# Editing a minibinder against phosphohistidine phosphatase

Target, a Planctomycetota phosphohistidine phosphatase (possibly one domain): MTDEPEQDESRPDRPKRLLLMRHAKSDWGDAGLTDHQRPLNKRGRRDAPAMGQWLVENDCCPTRILCSSAVRTRETFDRLQPQLEAKPDVFYSDLLYGATAETLARVVRREGDNATSLMVIAHNPGISELVSCLAGEYIGMSTAAIAVFESPVDSWDDFKFDKHCVPMKMIQFMRPKELSV

Starting binder: GKSFAEMYLDFMDYVYKELAKYSSLPKSKVAQTLLKREIAKKDNSKEGKLKRRILEGMLKDYQ

Predicted structure:
Amino acid sequence: MTDEPEQDESRPDRPKRLLLMRHAKSDWGDAGLTDHQRPLNKRGRRDAPAMGQWLVENDCCPTRILCSSAVRTRETFDRLQPQLEAKPDVFYSDLLYGATAETLARVVRREGDNATSLMVIAHNPGISELVSCLAGEYIGMSTAAIAVFESPVDSWDDFKFDKHCVPMKMIQFMRPKELSV
Amino acid sequence: GKSFAEMYLDFMDYVYKELAKYSSLPKSKVAQTLLKREIAKKDNSKEGKLKRRILEGMLKDYQ
């Protein structure tokens, strides 16, 4: 009998992932609704579940979602989530509504916990600002677009974001108009 | 020189401050007018074209 068979050293924990998503297409039309109350339109209700399927097919499913409190971001989550193989933990925050990149990063630090795959569902211009700075080049986020980054942090409370940030590795990017079939 | 992140964040800080000067009501009309004026100011340098792209994206979101 050999000494304990060469144990497969467990794979190093793969890097945590940060997924940044702009809500799906919303409706402009109802008199009497505030901006916070604007719902998804028909296109958005179709695109959100399609993006959920894309996450499964590409092994990019989040374990935790930080979602703006606006109706359109909640509806994006509600239609995306049923496509996922496992239900992510979700945290809703008013701070994500109309947030700047700095505020988005602060919520990631405070509410990301130890999620191995953390998604933020939020709004332009702040979501495009954050994606672009992390990518090191301009990326305008269209509705329902998702950018997937690897993050070197052990815990999200170590996530740093400022003018001196070093670009992170974007491993996937998708938007509805680029989906095959 | 400035990194991409520094330029972008400084530029957006400028844009947010300009928007804040002009009242929150009615935001979309005032914001659109300001964005169109800022777009018209940008030159054809690499940085000017980039800032114009950023502003055009914001304007599209308001329309």

The binder's first helix lies across target Pro125, Glu129, Cys133 and the loops carrying Tyr138 and Lys163. Its third helix meets target Tyr138, Pro125, Asn124 and Arg22. All edits are in the 63-residue binder; residues numbered higher belong to the target.

Every structure and outcome here comes from computational prediction, not measurement.

## Trial 1

Binder Phe4 rests against target Ser132 and Gly136 through Tyr138, while Gln63 grazes target Trp28. What do F4Y and Q63R do?

Prediction: The calculation strongly disfavors them, and no reliable pose emerges. Tyrosine's hydroxyl may be hard to accommodate here, but either edit could be responsible.

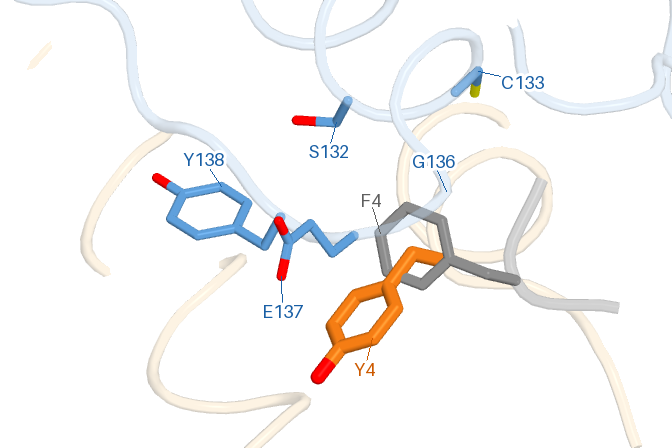
F4Y, overlaid on the earlier pose near target Ser132 and Tyr138, with the old side chain gray, the new orange and target residues blue. Each close-up shows one of several predicted models, with close polar atoms joined by dashes; the description keeps to bonds found in a majority of the models.

## Trial 2

Binder Asp10 forms a salt bridge with target Lys163; Asp61 forms another with target Arg22 and hydrogen-bonds to Asn124. How do D10Y and D61N fare?

Prediction: A large predicted loss follows. The binder shifts, Tyr10 has no steady partner, and Asn61 meets target Pro125 and Tyr138. Removing both negative charges probably loosens the binder's anchoring.

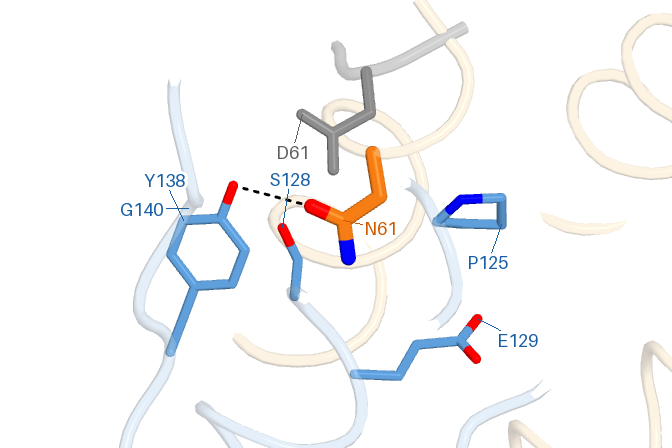
D61N near target Pro125 and Tyr138, with the old binder overlaid on the new pose.

## Trial 3

Binder Tyr16 touches target Thr100 and Pro125 and hydrogen-bonds to Glu129; Arg53 leans on Tyr138. What follows from Y16L and R53Q?

Prediction: They are predicted to impair binding severely. The binder cannot be placed with confidence. Leucine lacks tyrosine's ring and hydroxyl, which may contribute.

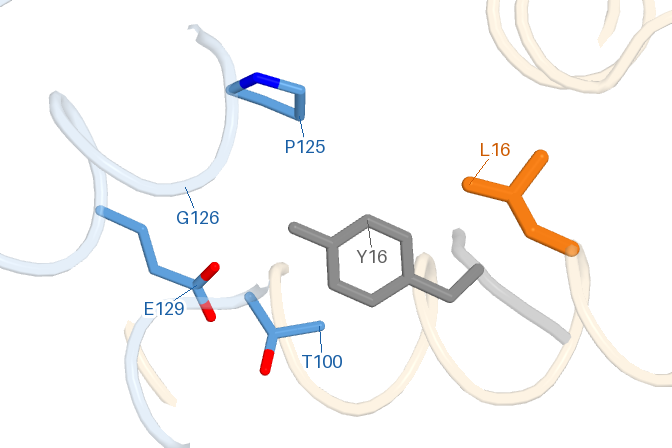
Y16L, overlaid on the earlier pose near target Thr100, Pro125 and Glu129.

## Trial 4

Binder Leu9 nestles among target Glu129, Cys133, Phe161 and Lys163, and Arg53 touches Tyr138. What about L9N with R53M?

Prediction: The predicted loss is large. In a shifted pose, Asn9 loses steady contact and Met53 meets target Pro125. A polar amide probably suits the greasy Cys133 and Phe161 patch poorly.

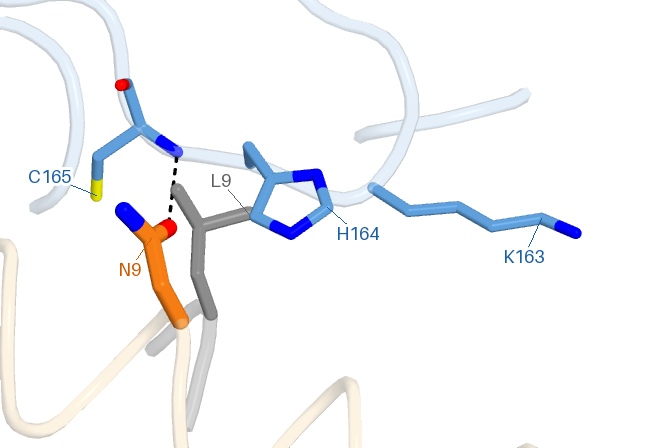
L9N near target Lys163, His164 and Cys165, with the old binder overlaid on the new pose.

## Trial 5

Binder Met12 covers target Pro125 and Glu129, while Leu50 touches Tyr138. What do M12N and L50I bring?

Prediction: Binding is predicted to suffer greatly. Asn12 hydrogen-bonds to target Glu129, but binder positions 50, 53 and 54 all lose Tyr138. New polar contacts apparently cannot replace that packing.

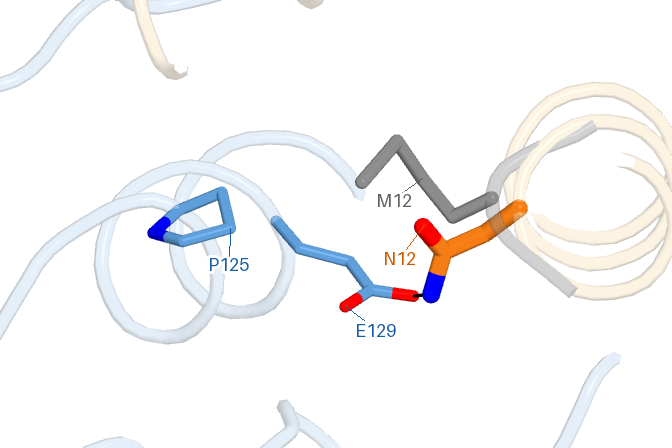
M12N beside target Pro125 and Glu129.

## Trial 6

Binder Leu9 contacts target Glu129, Cys133, Phe161 and Lys163; loop residue Lys42 has no steady target partner. How do L9V and K42G compare?

Prediction: They are predicted to improve binding, and this variant becomes the current lead. Val9 keeps only Phe161 and Lys163, and Tyr16 loses its hydrogen bond. However, binder Ala5 now touches Lys163, and Glu6 bonds to it backbone to backbone. Valine may let the helix settle differently, or glycine may relax the binder's loop.

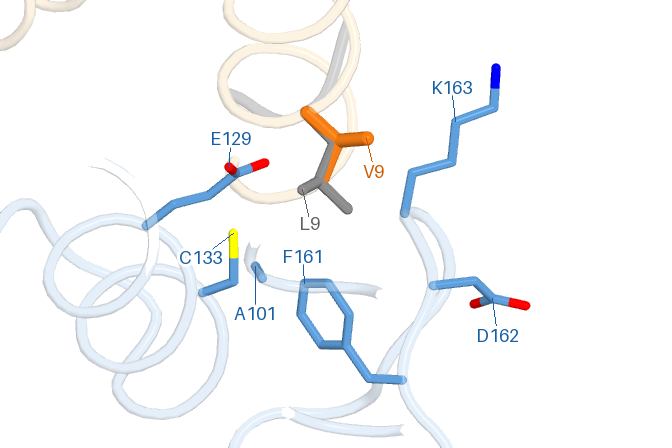
L9V among target Cys133, Phe161 and Lys163.

## Trial 7

Binder Glu6 touches target Lys163 and His164, with a backbone hydrogen bond to the former; Ile54 rests on Tyr138. What happens with E6L and I54R?

Prediction: The pair is heavily disfavored by the calculation, leaving no dependable pose. A long, charged arginine may disrupt the nonpolar packing against Tyr138.

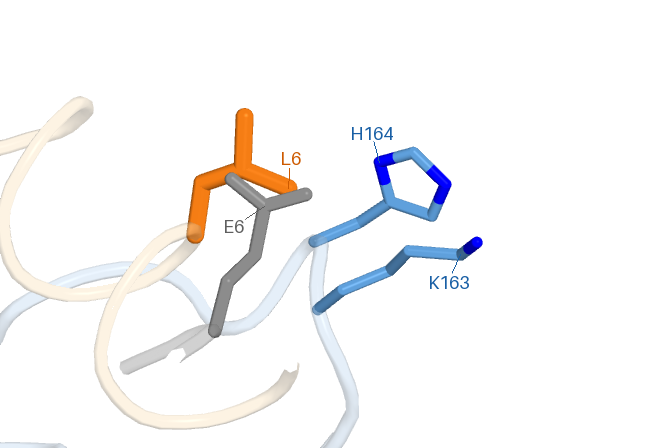
E6L beside target Lys163 and His164.

## Trial 8

Binder Gly1 makes no lasting target contact, and Val9 touches Phe161 and Lys163. What do G1M and V9L do?

Prediction: A predicted gain makes this the current lead, with K42G retained. Leu9 regains target Glu129 and Cys133 and adds Asp162. Binder Tyr16 recovers its hydrogen bond, and Ser3 replaces Glu6 in bonding to the Lys163 backbone. Fuller packing may help, although Met1, without a steady contact itself, could contribute indirectly.

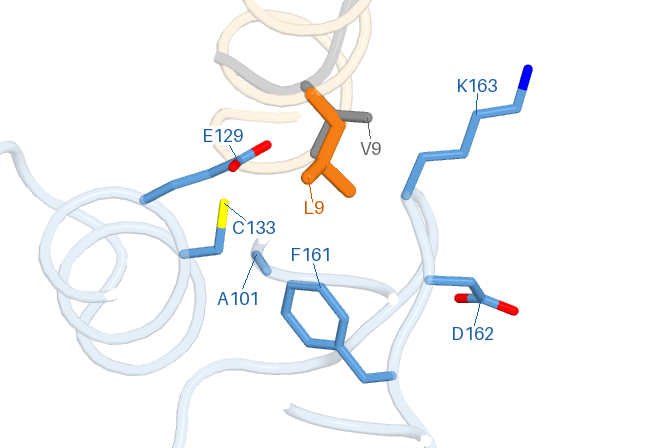
V9L among target Glu129, Cys133 and Phe161.

## Trial 9

Binder Tyr8 spans target Glu129, Ser132, Cys133 and Tyr138, next to Leu9 on the Cys133 and Phe161 patch. How do Y8L and L9F fare?

Prediction: They are predicted to impair binding. Leu8 misses Tyr138, Phe9 misses Glu129, and binder Phe4 and Ala5 leave Cys133. Moving the aromatic bulk one position along probably spoils the fit.

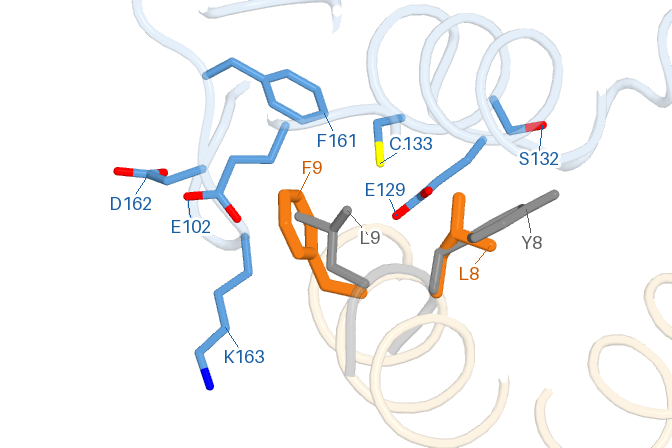
Y8L and L9F near target Glu129, Cys133 and Phe161.

## Trial 10

Binder Leu9 reaches target Glu129, Cys133 and Phe161 through Lys163; Gln63 brushes target Trp28. What about L9I with Q63E?

Prediction: Predicted binding is essentially unchanged, so the current lead stays. Ile9 keeps those partners except Glu129, Tyr16 loses its hydrogen bond, and Glu63 only skims target Trp28. An aliphatic side chain of equal size seems acceptable at position 9.

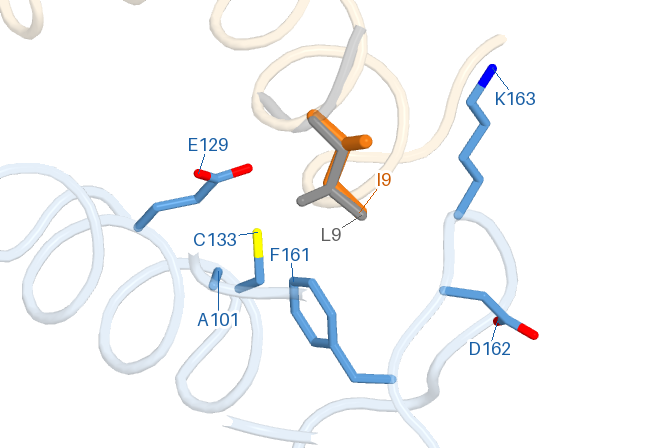
L9I among target Cys133, Phe161 and Lys163.

## Trial 11

Binder Phe4 lies against target Ser132, Cys133 and Gly136 through Tyr138; Tyr16 engages Thr100, Pro125 and Glu129. What follows from F4W and Y16T?

Prediction: The result is a steep predicted loss. Trp4 keeps the same partners, but Thr16 has no steady contact and binder Met58 leaves Pro125. Shortening residue 16 looks the likelier cause, though it is not tested alone.

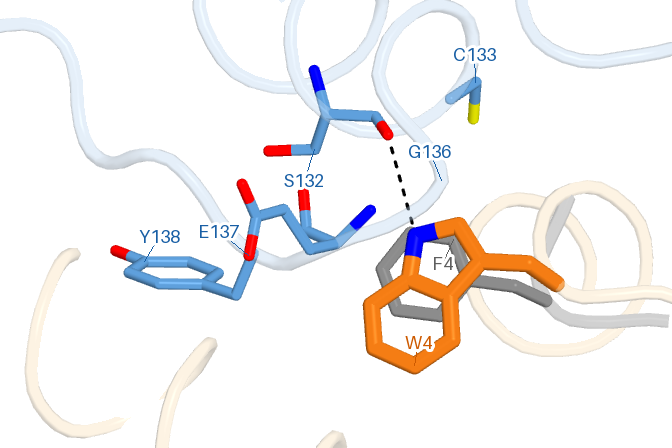
F4W against target Ser132, Cys133 and Tyr138.

## Trial 12

Binder Ala5 touches target Cys133 and Lys163, while Asp61 pairs with target Arg22 and hydrogen-bonds to Asn124. What do A5Y and D61E bring?

Prediction: The calculation sharply disfavors them. Tyr5 reaches more target residues, but binder Leu9 loses Lys163. Glu61 keeps the salt bridge without the hydrogen bond. Both replacements may be too large for their places.

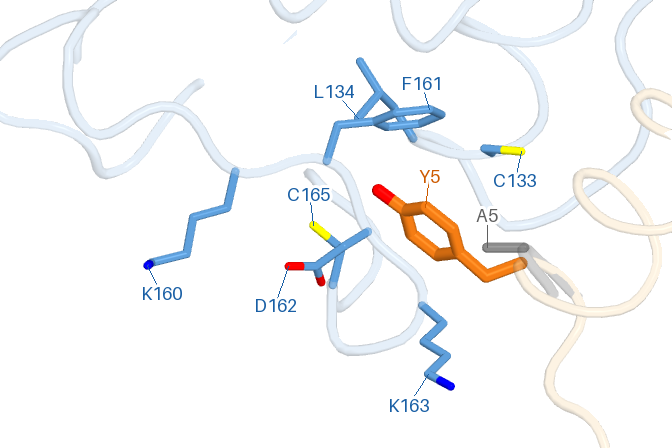
A5Y near target Cys133, Phe161, Lys163 and Cys165.

## Trial 13

With binder Ala5 again against target Cys133 and Lys163, and Asp61 against target Arg22 and Asn124, what do A5D and D61A do?

Prediction: They are predicted to impair binding greatly, and the pose is uncertain. Alanine cannot form a salt bridge, and Asp5 may bury a charge in a tight space.

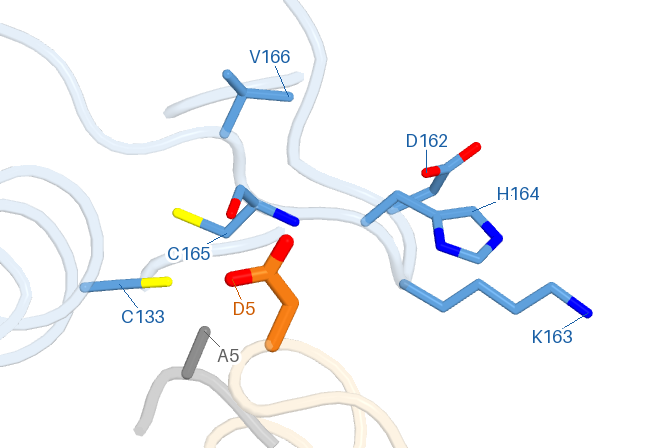
A5D near target Cys133, Asp162 and Lys163.

## Trial 14

Binder Phe4 reaches from target Ser132 to Tyr138, and Met12 covers Pro125 and Glu129. How do F4L and M12H compare?

Prediction: There is a large predicted loss. Leu4 misses Tyr138; His12 keeps methionine's partners, but binder Tyr16 no longer bonds to Glu129. Lost aromatic packing and a stiffer, more polar residue 12 may both matter.

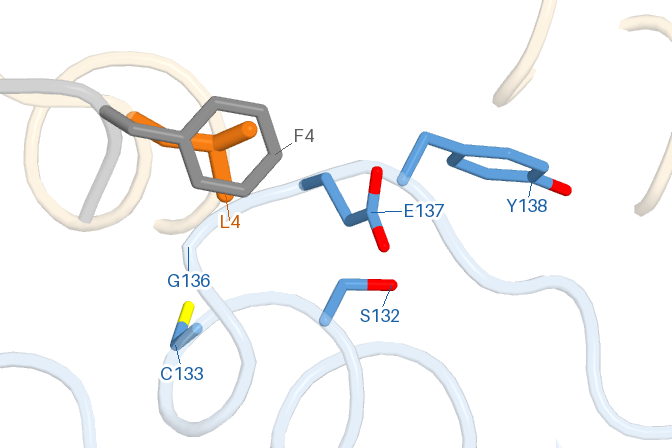
F4L near target Ser132, Gly136 and Tyr138.

## Trial 15

Binder Leu50 rests on target Tyr138, and Gln63 scarcely reaches target Trp28. What happens with L50A and Q63Y?

Prediction: This variant is disfavored by the calculation. Neither new residue holds a target contact. Alanine is probably too short to cover Tyr138.

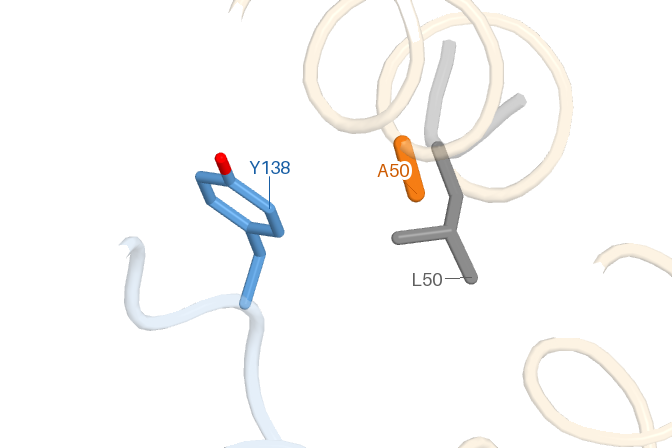
L50A beside target Tyr138.

## Trial 16

Binder Phe4 sits against target Ser132, Cys133 and the Tyr138 loop, while Glu6 touches Lys163. What about F4N with E6F?

Prediction: Binding is predicted to be much impaired. Asn4 merely grazes Tyr138, Phe6 touches Lys163 and His164, and binder Ala5 trades its partners for Gly136 and Glu137. A ring at position 6 apparently cannot substitute for one at 4.

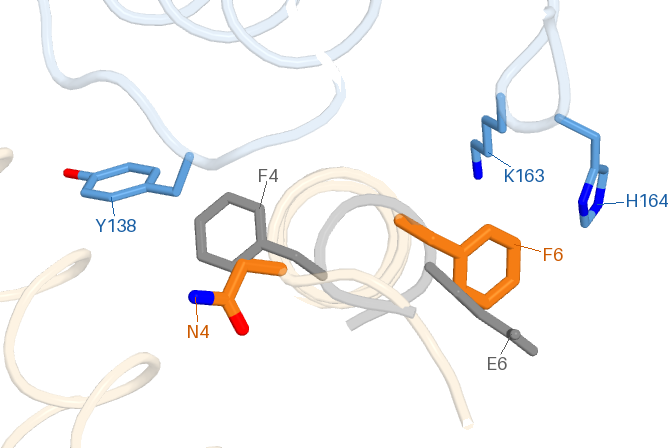
F4N and E6F near target Tyr138, Lys163 and His164, with the old binder overlaid on the new pose.

## What the predictions favor

The best design comes from trial 8: MKSFAEMYLDFMDYVYKELAKYSSLPKSKVAQTLLKREIAKGDNSKEGKLKRRILEGMLKDYQ

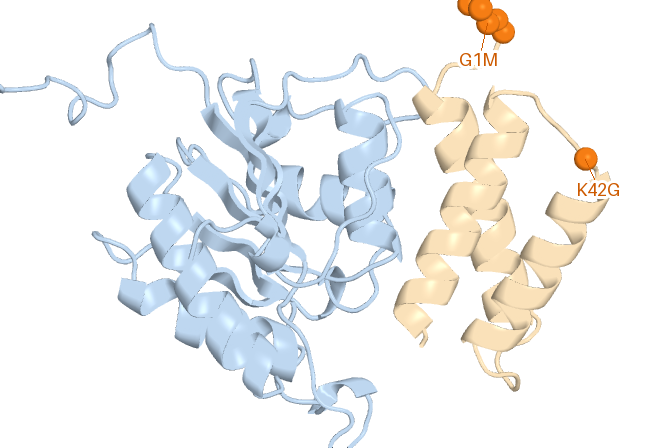
The final complex, with the target pale blue, the binder pale orange and the changes G1M and K42G as orange spheres.

This design has a confidently modelled interface and a large predicted gain over the start. Because Leu9 is restored, only G1M and K42G distinguish the two. Neither residue steadily touches the target, so their contacts do not explain the gain.

Since edits come in pairs, preferences at single positions remain inferences. On the binder's first helix, the predictions favor aromatic Phe4 and Tyr8 against target Ser132 and Tyr138, a small Ala5 beside Cys133, and leucine or isoleucine at position 9 against Phe161. Flexible Met12 and aromatic Tyr16 cover target Pro125, with the tyrosine also bonding to Glu129.

On the third helix, they favor the hydrocarbon of Leu50, Arg53 and Ile54 around target Tyr138, nonpolar Met58 on Pro125, and a short, acidic Asp61 for target Arg22 and Asn124. They argue against polar replacements at positions 4, 9, 12 and 54, bulk or charge at 5, shorter side chains at 16 and 50, and neutralizing or lengthening Asp61.